# Side-chain swaps in a nanobody against a DUF493 protein

The target is a DUF493 domain-containing protein from Cytophagales, possibly a single domain of it.

Target sequence: MSDNFEAFKKKLDDQHDWPTDYLFKFIVPKSRETEVCDFLPKQKIKIKESKKGNYVSVSAMIEMNSSEEVMGIYEKAHKIEGLIAL

Starting nanobody, numbered sequentially along the chain: QVQLVESGGGLVQAGGSLRLSCTASGYTGSFARMAWYRQAPGKERELVAAITKPGFTTYADSVKGRFTISRDNTKNTVSLQMDSLKPEDTAVYYCNAETEETILNGDDPFWGQGTQVTVSS

Co-folded model of the target and the binder:
């Protein structure tokens, strides 16, 4: 997560008019891709695998109602070991 | 071809400030991650600060509170505001950029040529 939670929240609020579609994109080890489905709806997930198959890029475009909602998704995502938020 | 061009380096007195800037050309997308690294003589290159497309930042402990990284996603530009500079910040500073594809596949990132920052006491 970023070093300043309040600054990140402010940046989200400055850059978006809620509600809006928000693009989440994560790179995770292939063995952990299903853990992303615990907080992103499966029907909106798009997967791209690495050339060697060790990692996947998981993306989803989701309507978010607030910066708090977005930050909640990132908090859940960052609990996954080896995940990178893009 | 992707090219990263740094600017803003120079000589400054301890306690002073500099702003580094890096602009990418030859890439029409938005980079997933942009960063500043530095290398002092006789030392290994080290991460100074990084910022992802959503805005997540990482800082080396030695620069926290003094340096601020920012980016303009529409122009593929990353900047490093360096305040309260110390002689130990003297180094060549390198711009670094990664696409989703380079991160996903473990390919080499893109590097700039570097800009010298010298902090005198």
């Amino acid at each position: 997560m970023s070093d300043n939670f309040e600054a990140f929240k402010k940046k989200l609020d400055d850059q978006h008019d809620w509600p809006t579609d928000y693009l989440f994109k994560f790179i995770v080890p292939k063995s952990r891709e299903t853990e992303v489905c615990d907080f992103l709806p499966k029907q909106k997930i798009k997967i791209k695998e690495s050339k060697k198959g060790n990692y996947v890029s998981v993306s989803a475009m989701i309507e978010m109602n607030s910066s708090e909602e977005v930050m909640g998704i990132y908090e859940k995502a960052h609990k996954i070991e080896g995940l990178i938020a893009l | 071809q992707v090219q990263l061009v740094e600017s803003g380096g120079g000589l400054v007195q301890a306690g002073g400030s500099l702003r580094l800037s890096c602009t990418a050309s030859g890439y029409t997308g938005s980079f997933a991650r942009m960063a500043w690294y530095r290398q002092a003589p006789g030392k290994e290159r080290e991460l100074v600060a990084a910022i992802t497309k959503p805005g997540f930042t990482t800082y080396a402990d030695s620069v926290k509170g003094r340096f601020t990284i920012s980016r303009d996603n529409t122009k593929n530009t990353v900047s490093l505001q360096m305040d309260s500079l110390k002689p130990e910040d003297t180094a060549v500073y390198y711009c670094n950029a990664e696409t989703e594809e380079t991160i996903l596949n473990g390919d080499d990132p893109f590097w700039g040529q570097g800009t010298q920052v010298t902090v005198s006491s």

Every structure and binding outcome described here is a computational prediction, not a measurement.

## A32S and G55K

The binder's Ala32, in CDR1, rests against target Leu86, while its Gly55, in CDR2, grazes target Phe8. What happens with serine and lysine in their places?

Predicted affinity falls sharply, and the starting design stays. Ser32 only brushes target Leu86, and Lys55 lies against target Lys11. Bringing two positive charges together may be costly, though either swap could be responsible.

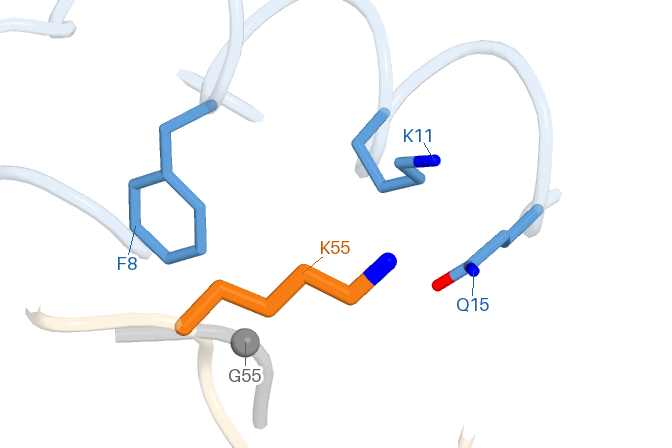
G55K near target Phe8, Lys11 and Gln15, with the old side chain gray, the new one orange and target residues blue. Only one of the repeated predictions is pictured each time, with dashes for its possible hydrogen bonds; some don't hold up in repeat predictions, and the text doesn't count them.

## T52D and K53E

In CDR2, the binder's Thr52 and Lys53 make only glancing contact with target Ala85 and Leu86, respectively. How do two acids fare here?

Predicted binding is improved, making this the best design so far. The binder shifts, and Asp52 hydrogen-bonds to target His78 and the backbone of target Ala85. Glu53 sits loosely near target Lys11. The new bonds and the charge reversal may both help.

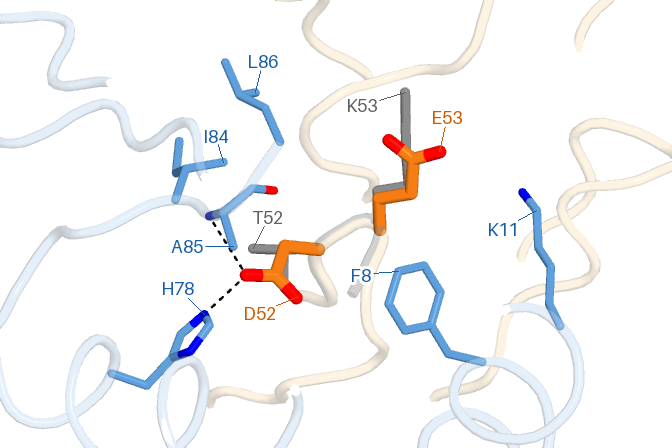
T52D and K53E near target Lys11, His78 and Ala85, with the old binder overlaid on the new pose.

## P54Y, F56H and E100F

The binder's Pro54 meets target Phe8, Tyr74 and Ala85, and its Phe56 meets target Phe5, Tyr74, Glu75 and His78. In CDR3, Glu100 forms a salt bridge with target Lys25. What do three new aromatic side chains do?

The design ranks far lower and is dropped. No reliable binding pose emerges, so crowding at position 54 and loss of the salt bridge are only possible explanations.

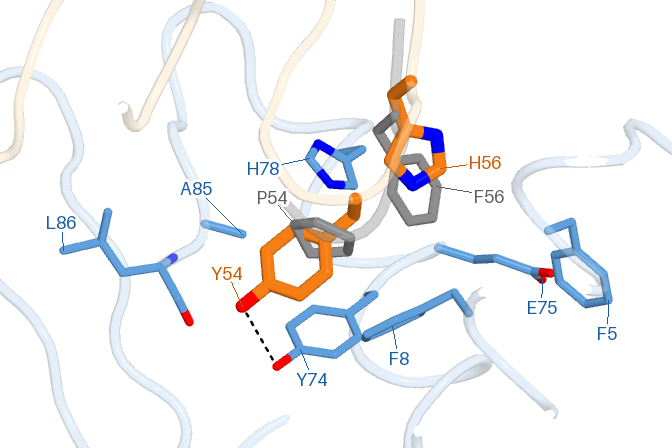
P54Y and F56H beside target Phe5, Phe8, Tyr74 and His78.

## E100Y, I103V and L104N

Besides the salt bridge from Glu100, CDR3 sets Ile103 against target Ile27 and Tyr55, and Leu104 against target Ile27, Ser50 and Ser57. What follows from changing all three?

The swaps are computed to be strongly unfavorable and are not kept. In a shifted pose, Tyr100 touches target Leu86 but offers no salt bridge, Val103 loses target Tyr55, and Asn104 retains only a backbone bond to target Lys51. Lost charge pairing and lost nonpolar contact probably add up.

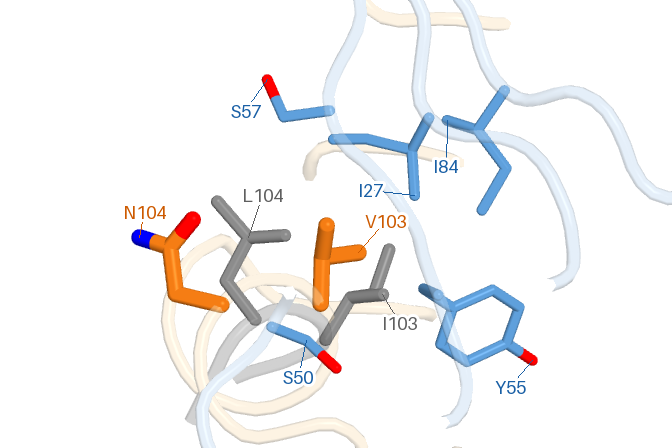
L104N and I103V near target Ile27, Ser50, Tyr55 and Ser57.

## L104N and N105S

The binder's Leu104 covers target Ile27, whereas its Asn105 merely skims target Lys51 and Lys52. With Glu100 left in place, how do asparagine and serine perform?

Predicted binding is reduced, so the best design so far stands. Both new residues make only faint contact. A polar amide is probably a poor substitute for leucine against the target's hydrophobic Ile27.

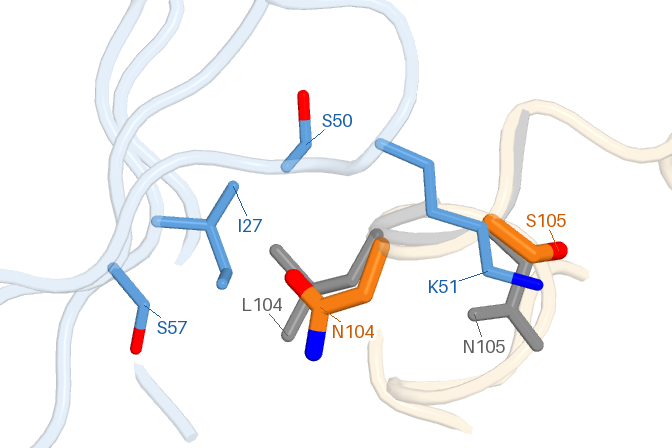
L104N and N105S beside target Ile27, Ser50, Lys51 and Ser57.

## E53D, N105R and G106L

The binder's Glu53 lightly touches target Phe8, Lys11, Ala85 and Leu86. Its Asn105 is loosely engaged too, and Gly106 bonds through its backbone to target Lys52. What comes of these three swaps?

This design ranks lower and is set aside. Asp53 gains a backbone bond to target Ala85 and Leu106 meets target Gly53, but the binder's Leu104 leaves target Ile27. Arg105 also brings positive charge to a lysine-rich target loop, which may hurt.

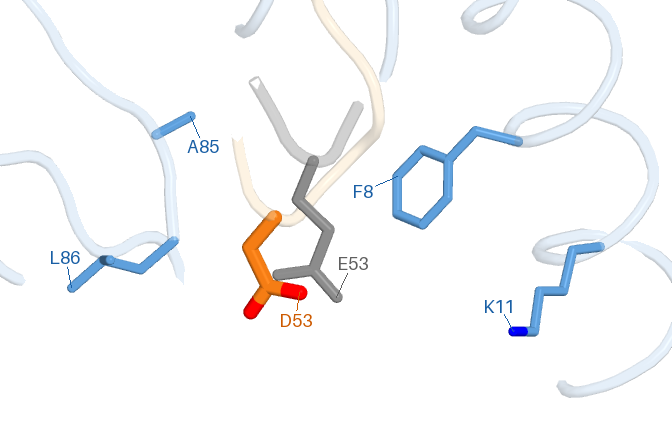
E53D near target Phe8, Lys11, Ala85 and Leu86.

## D52T and P54F

The binder's Asp52 hydrogen-bonds to target His78 and Ala85, and its Pro54 nestles among target Phe8, Tyr74 and Ala85. What if threonine returns alongside a phenylalanine?

Predicted affinity drops steeply, and neither swap is retained. The complex cannot be modelled with confidence. Threonine allowed a pose in the starting design, which casts suspicion on the bulky ring at 54, without isolating it.

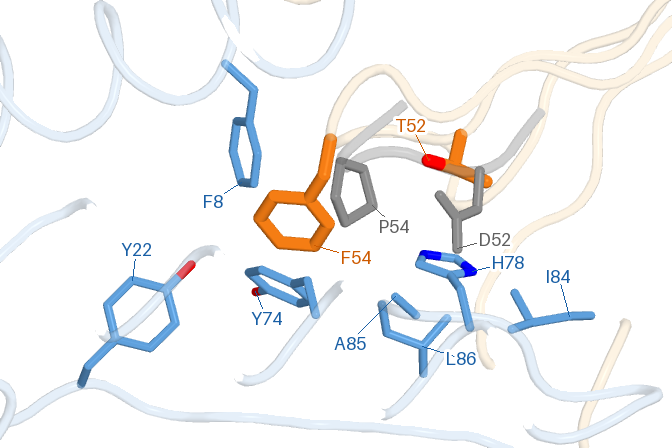
P54F and D52T near target Phe8, Tyr74, His78 and Ala85.

## F56I and L104T

The binder's Phe56 lies against target Phe5, Tyr74, Glu75 and His78, and its Leu104 against target Ile27. How do smaller, beta-branched side chains compare?

They are expected to reduce affinity and are discarded. As the pose moves, Ile56 keeps target Tyr74 and His78 but trades Phe5 for Phe8. Thr104 engages only target Ser50, so once again a polar replacement gives up target Ile27, a plausible cost.

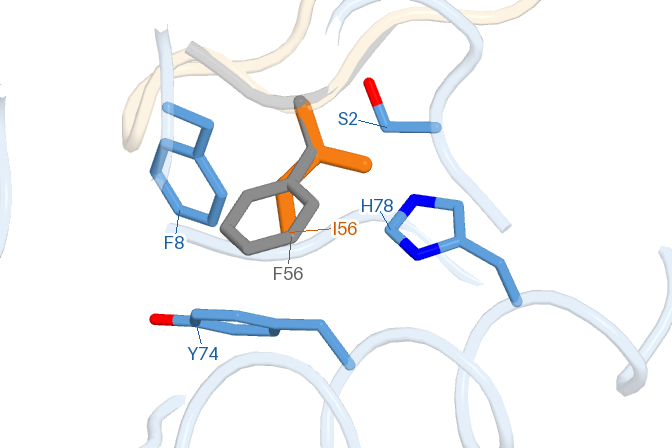
F56I near target Phe8, Tyr74 and His78, with the old binder overlaid on the new pose.

## D52V

The binder's Asp52 still bonds to target His78 and the Ala85 backbone. What does valine alone do here?

Predicted binding is greatly reduced, and aspartate stays. Val52 touches target Ile84, but its side chain cannot form hydrogen bonds. This single swap suggests that polar anchoring here is worth more than an added hydrophobic contact.

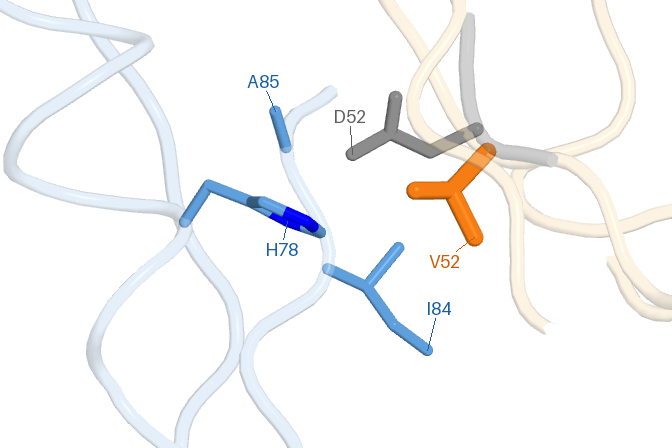
D52V beside target His78, Ile84 and Ala85.

## R33K

In CDR1, the binder's Arg33 leans on target Ile84. Does the choice of basic side chain matter?

Predicted binding is essentially unchanged, and the best design so far keeps arginine. Lys33 makes the same contact, probably because either side chain offers a long hydrocarbon stem.

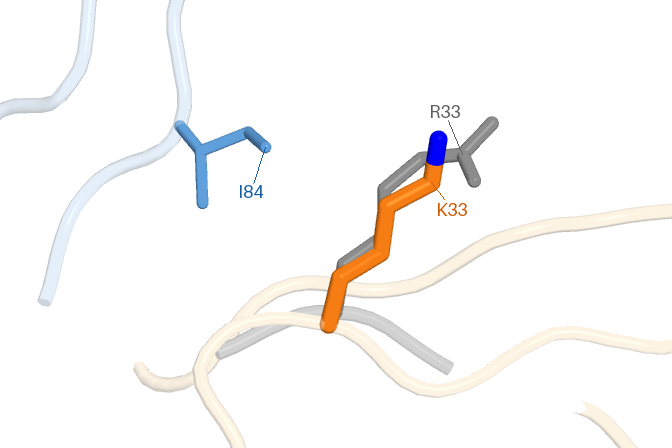
R33K next to target Ile84.

## P54V

The binder's Pro54 sits among target Phe8, Tyr74 and Ala85. What changes when valine replaces its ring?

Predicted affinity rises, and this becomes the best design so far. Val54 keeps all three partners and adds target Phe5, although the binder's Phe56 loses target Tyr74 and Glu75. A compact, branched hydrophobe seems to fill this aromatic patch more fully.

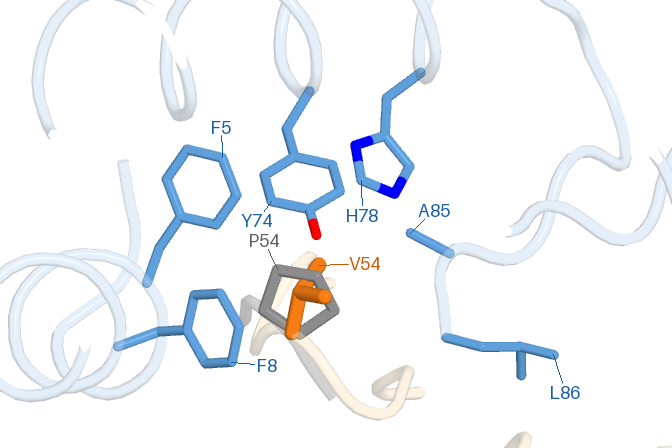
P54V among target Phe5, Phe8, Tyr74 and Ala85.

## F56L and E98L

The binder's Phe56 now contacts target Phe5 and His78, while its Glu98, in CDR3, has no consistent partner. What is the effect of leucine at both?

The design ranks higher and takes over as the best design so far. Leu56 adds target Tyr74, and the binder's Thr57 gains a backbone bond to target His78 as Asp52 loses its bond to that residue. Leucine may fit better beside Val54. Leu98 stays off the target, but an indirect contribution cannot be excluded.

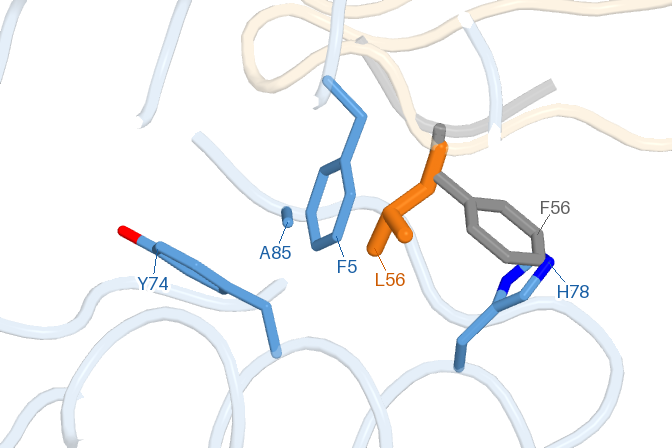
F56L beside target Phe5, Tyr74 and His78.

## E100M and G106W

The binder's Glu100 pairs with target Lys25 and touches target Ile27 and Leu86, while the backbone of its Gly106 bonds to target Lys52. Where do methionine and tryptophan lead?

The pair is computed to be highly unfavorable and is left behind. The prediction yields no dependable pose. Removing the salt bridge is a recurring suspect, though tryptophan's bulk could also interfere.

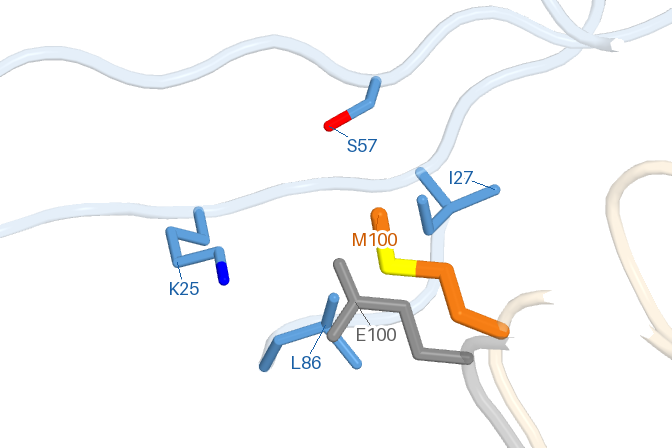
E100M near target Lys25, Ile27, Ser57 and Leu86.

## S30T, T102L and G106E

The binder's Ser30, in CDR1, and Thr102, in CDR3, make no lasting target contact, and its Gly106 has just that backbone bond to target Lys52. How does this trio do?

It is expected to enhance affinity, and all three swaps join the best design so far. Thr30 and Leu102 remain out of contact. Glu106 hydrogen-bonds to target Ser50 and Asn54 and to the backbone of target Lys52, Gly53 and Asn54. A carboxylate suits a loop rich in hydrogen-bond donors, making it the likeliest contributor, although it is not tested alone.

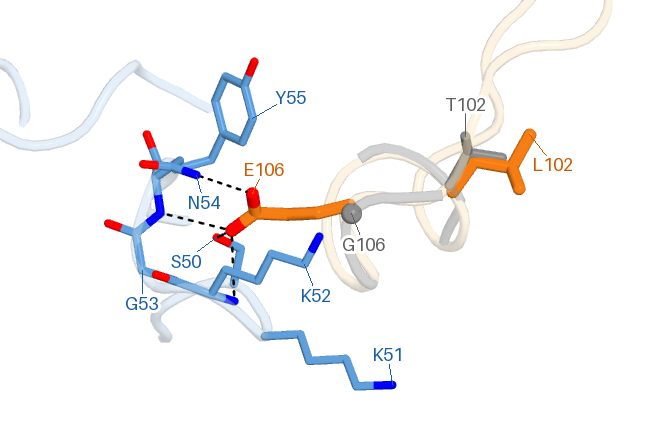
G106E and T102L by the target loop from Ser50 to Tyr55.

## V54L, T57Q and N105E

The binder's Val54 contacts target Phe5, Phe8, Tyr74 and Ala85, its Thr57 bonds to target His78, and its Asn105 brushes target Lys51. What results from lengthening all three?

Predicted affinity falls a long way, so none is carried forward. Glu105 gains a salt bridge to target Lys51, but Leu54 loses target Phe5 and Gln57 loses the bond to target His78. Disturbing CDR2 apparently outweighs the new charge pair.

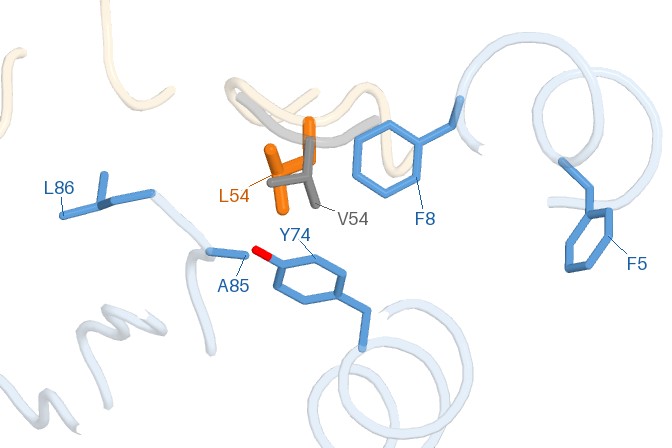
V54L among target Phe5, Phe8, Tyr74 and Ala85.

## D52N and G55T

The binder's Asp52 bonds to the backbone of target Ala85, and its Gly55 bonds through its own backbone to target Ser2. How are an amide and a threonine received?

The design ranks much lower and goes no further. Asn52 keeps its bond, but the pose shifts, and Thr55 meets target Lys11 instead of Ser2. The loop may need glycine's flexibility at 55, or the negative charge at 52.

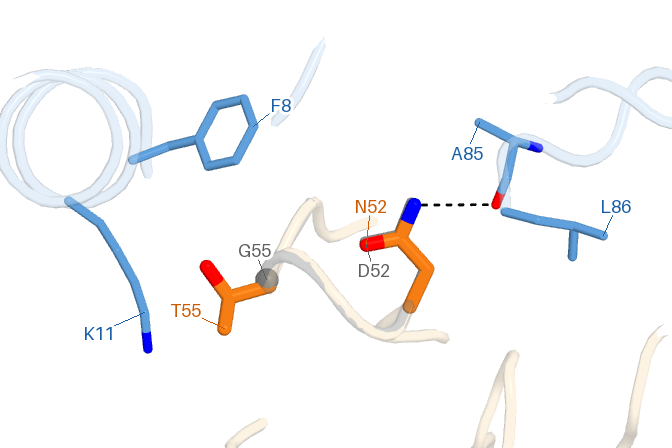
D52N and G55T near target Phe8, Lys11 and Ala85, with the old binder overlaid on the new pose.

## D52T, E53I and V54R

The binder's Asp52 and Glu53 both hydrogen-bond to target Ala85, and its Val54 occupies the aromatic patch. What does rewriting this stretch do?

Predicted binding is severely reduced, and the best design so far holds. The binder moves, both bonds disappear, and Ile53 has no stable partner. Arg54 reaches away to bond with target Tyr22, Leu23 and Leu86, which evidently does not compensate for the vacated patch and lost anchors.

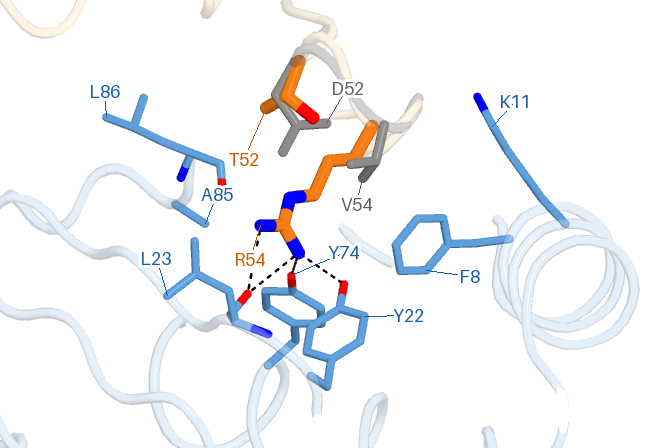
V54R and D52T near target Tyr22, Leu23, Ala85 and Leu86, with the old binder overlaid on the new pose.

## G55L and I103V

The binder's Gly55 bonds to target Ser2, and its Ile103 rests on target Ile27 and Tyr55. What happens when the first grows and the second shrinks?

The design ranks far lower and is not adopted. Val103 keeps both partners, whereas Leu55 loses the bond and the binder's Val54 slips off target Phe5. That points toward position 55, as every design replacing this glycine is predicted to suffer, though always alongside another swap.

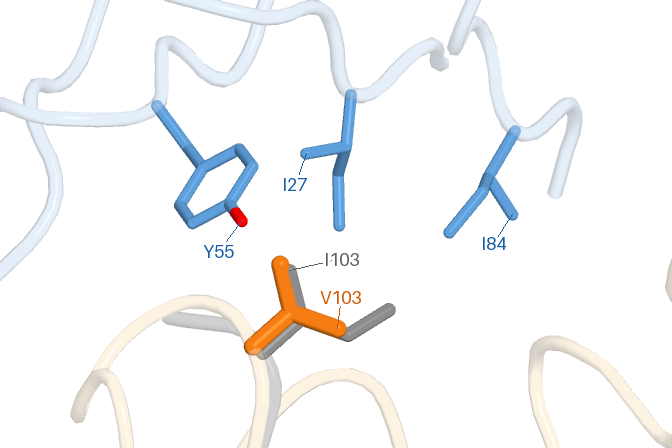
I103V beside target Ile27, Tyr55 and Ile84.

## The final design

The best design overall carries S30T, T52D, K53E, P54V, F56L, E98L, T102L and G106E. It ranks far higher than the start, and its interface is predicted with confidence.

Final sequence: QVQLVESGGGLVQAGGSLRLSCTASGYTGTFARMAWYRQAPGKERELVAAIDEVGLTTYADSVKGRFTISRDNTKNTVSLQMDSLKPEDTAVYYCNALTEELILNEDDPFWGQGTQVTVSS

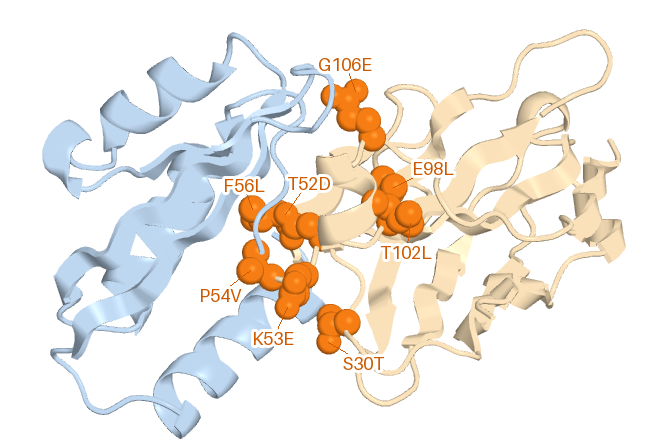
The whole final complex, with the target pale blue, the binder pale orange and side chains that differ from the start as orange spheres.

## What this target wants from a binder

In CDR2, the predictions favor aspartate at 52 and glutamate at 53, anchored to the backbone of target Ala85. They favor valine at 54 against target Phe5, Phe8 and Tyr74, glycine at 55, and leucine at 56 against target Phe5 and His78. In CDR1, arginine or lysine at 33 serves equally against target Ile84.

In CDR3, they favor glutamate at 100 for target Lys25, hydrophobic side chains at 103 and 104 over target Ile27, and glutamate at 106 for the target's Ser50 to Asn54 loop.

The clearest thing to avoid is valine at binder position 52. With less certainty, since these swaps come in combinations, the predictions also disfavor residues larger than valine at 54, any side chain at 55, losing the acid at 100, and polar replacements at 104.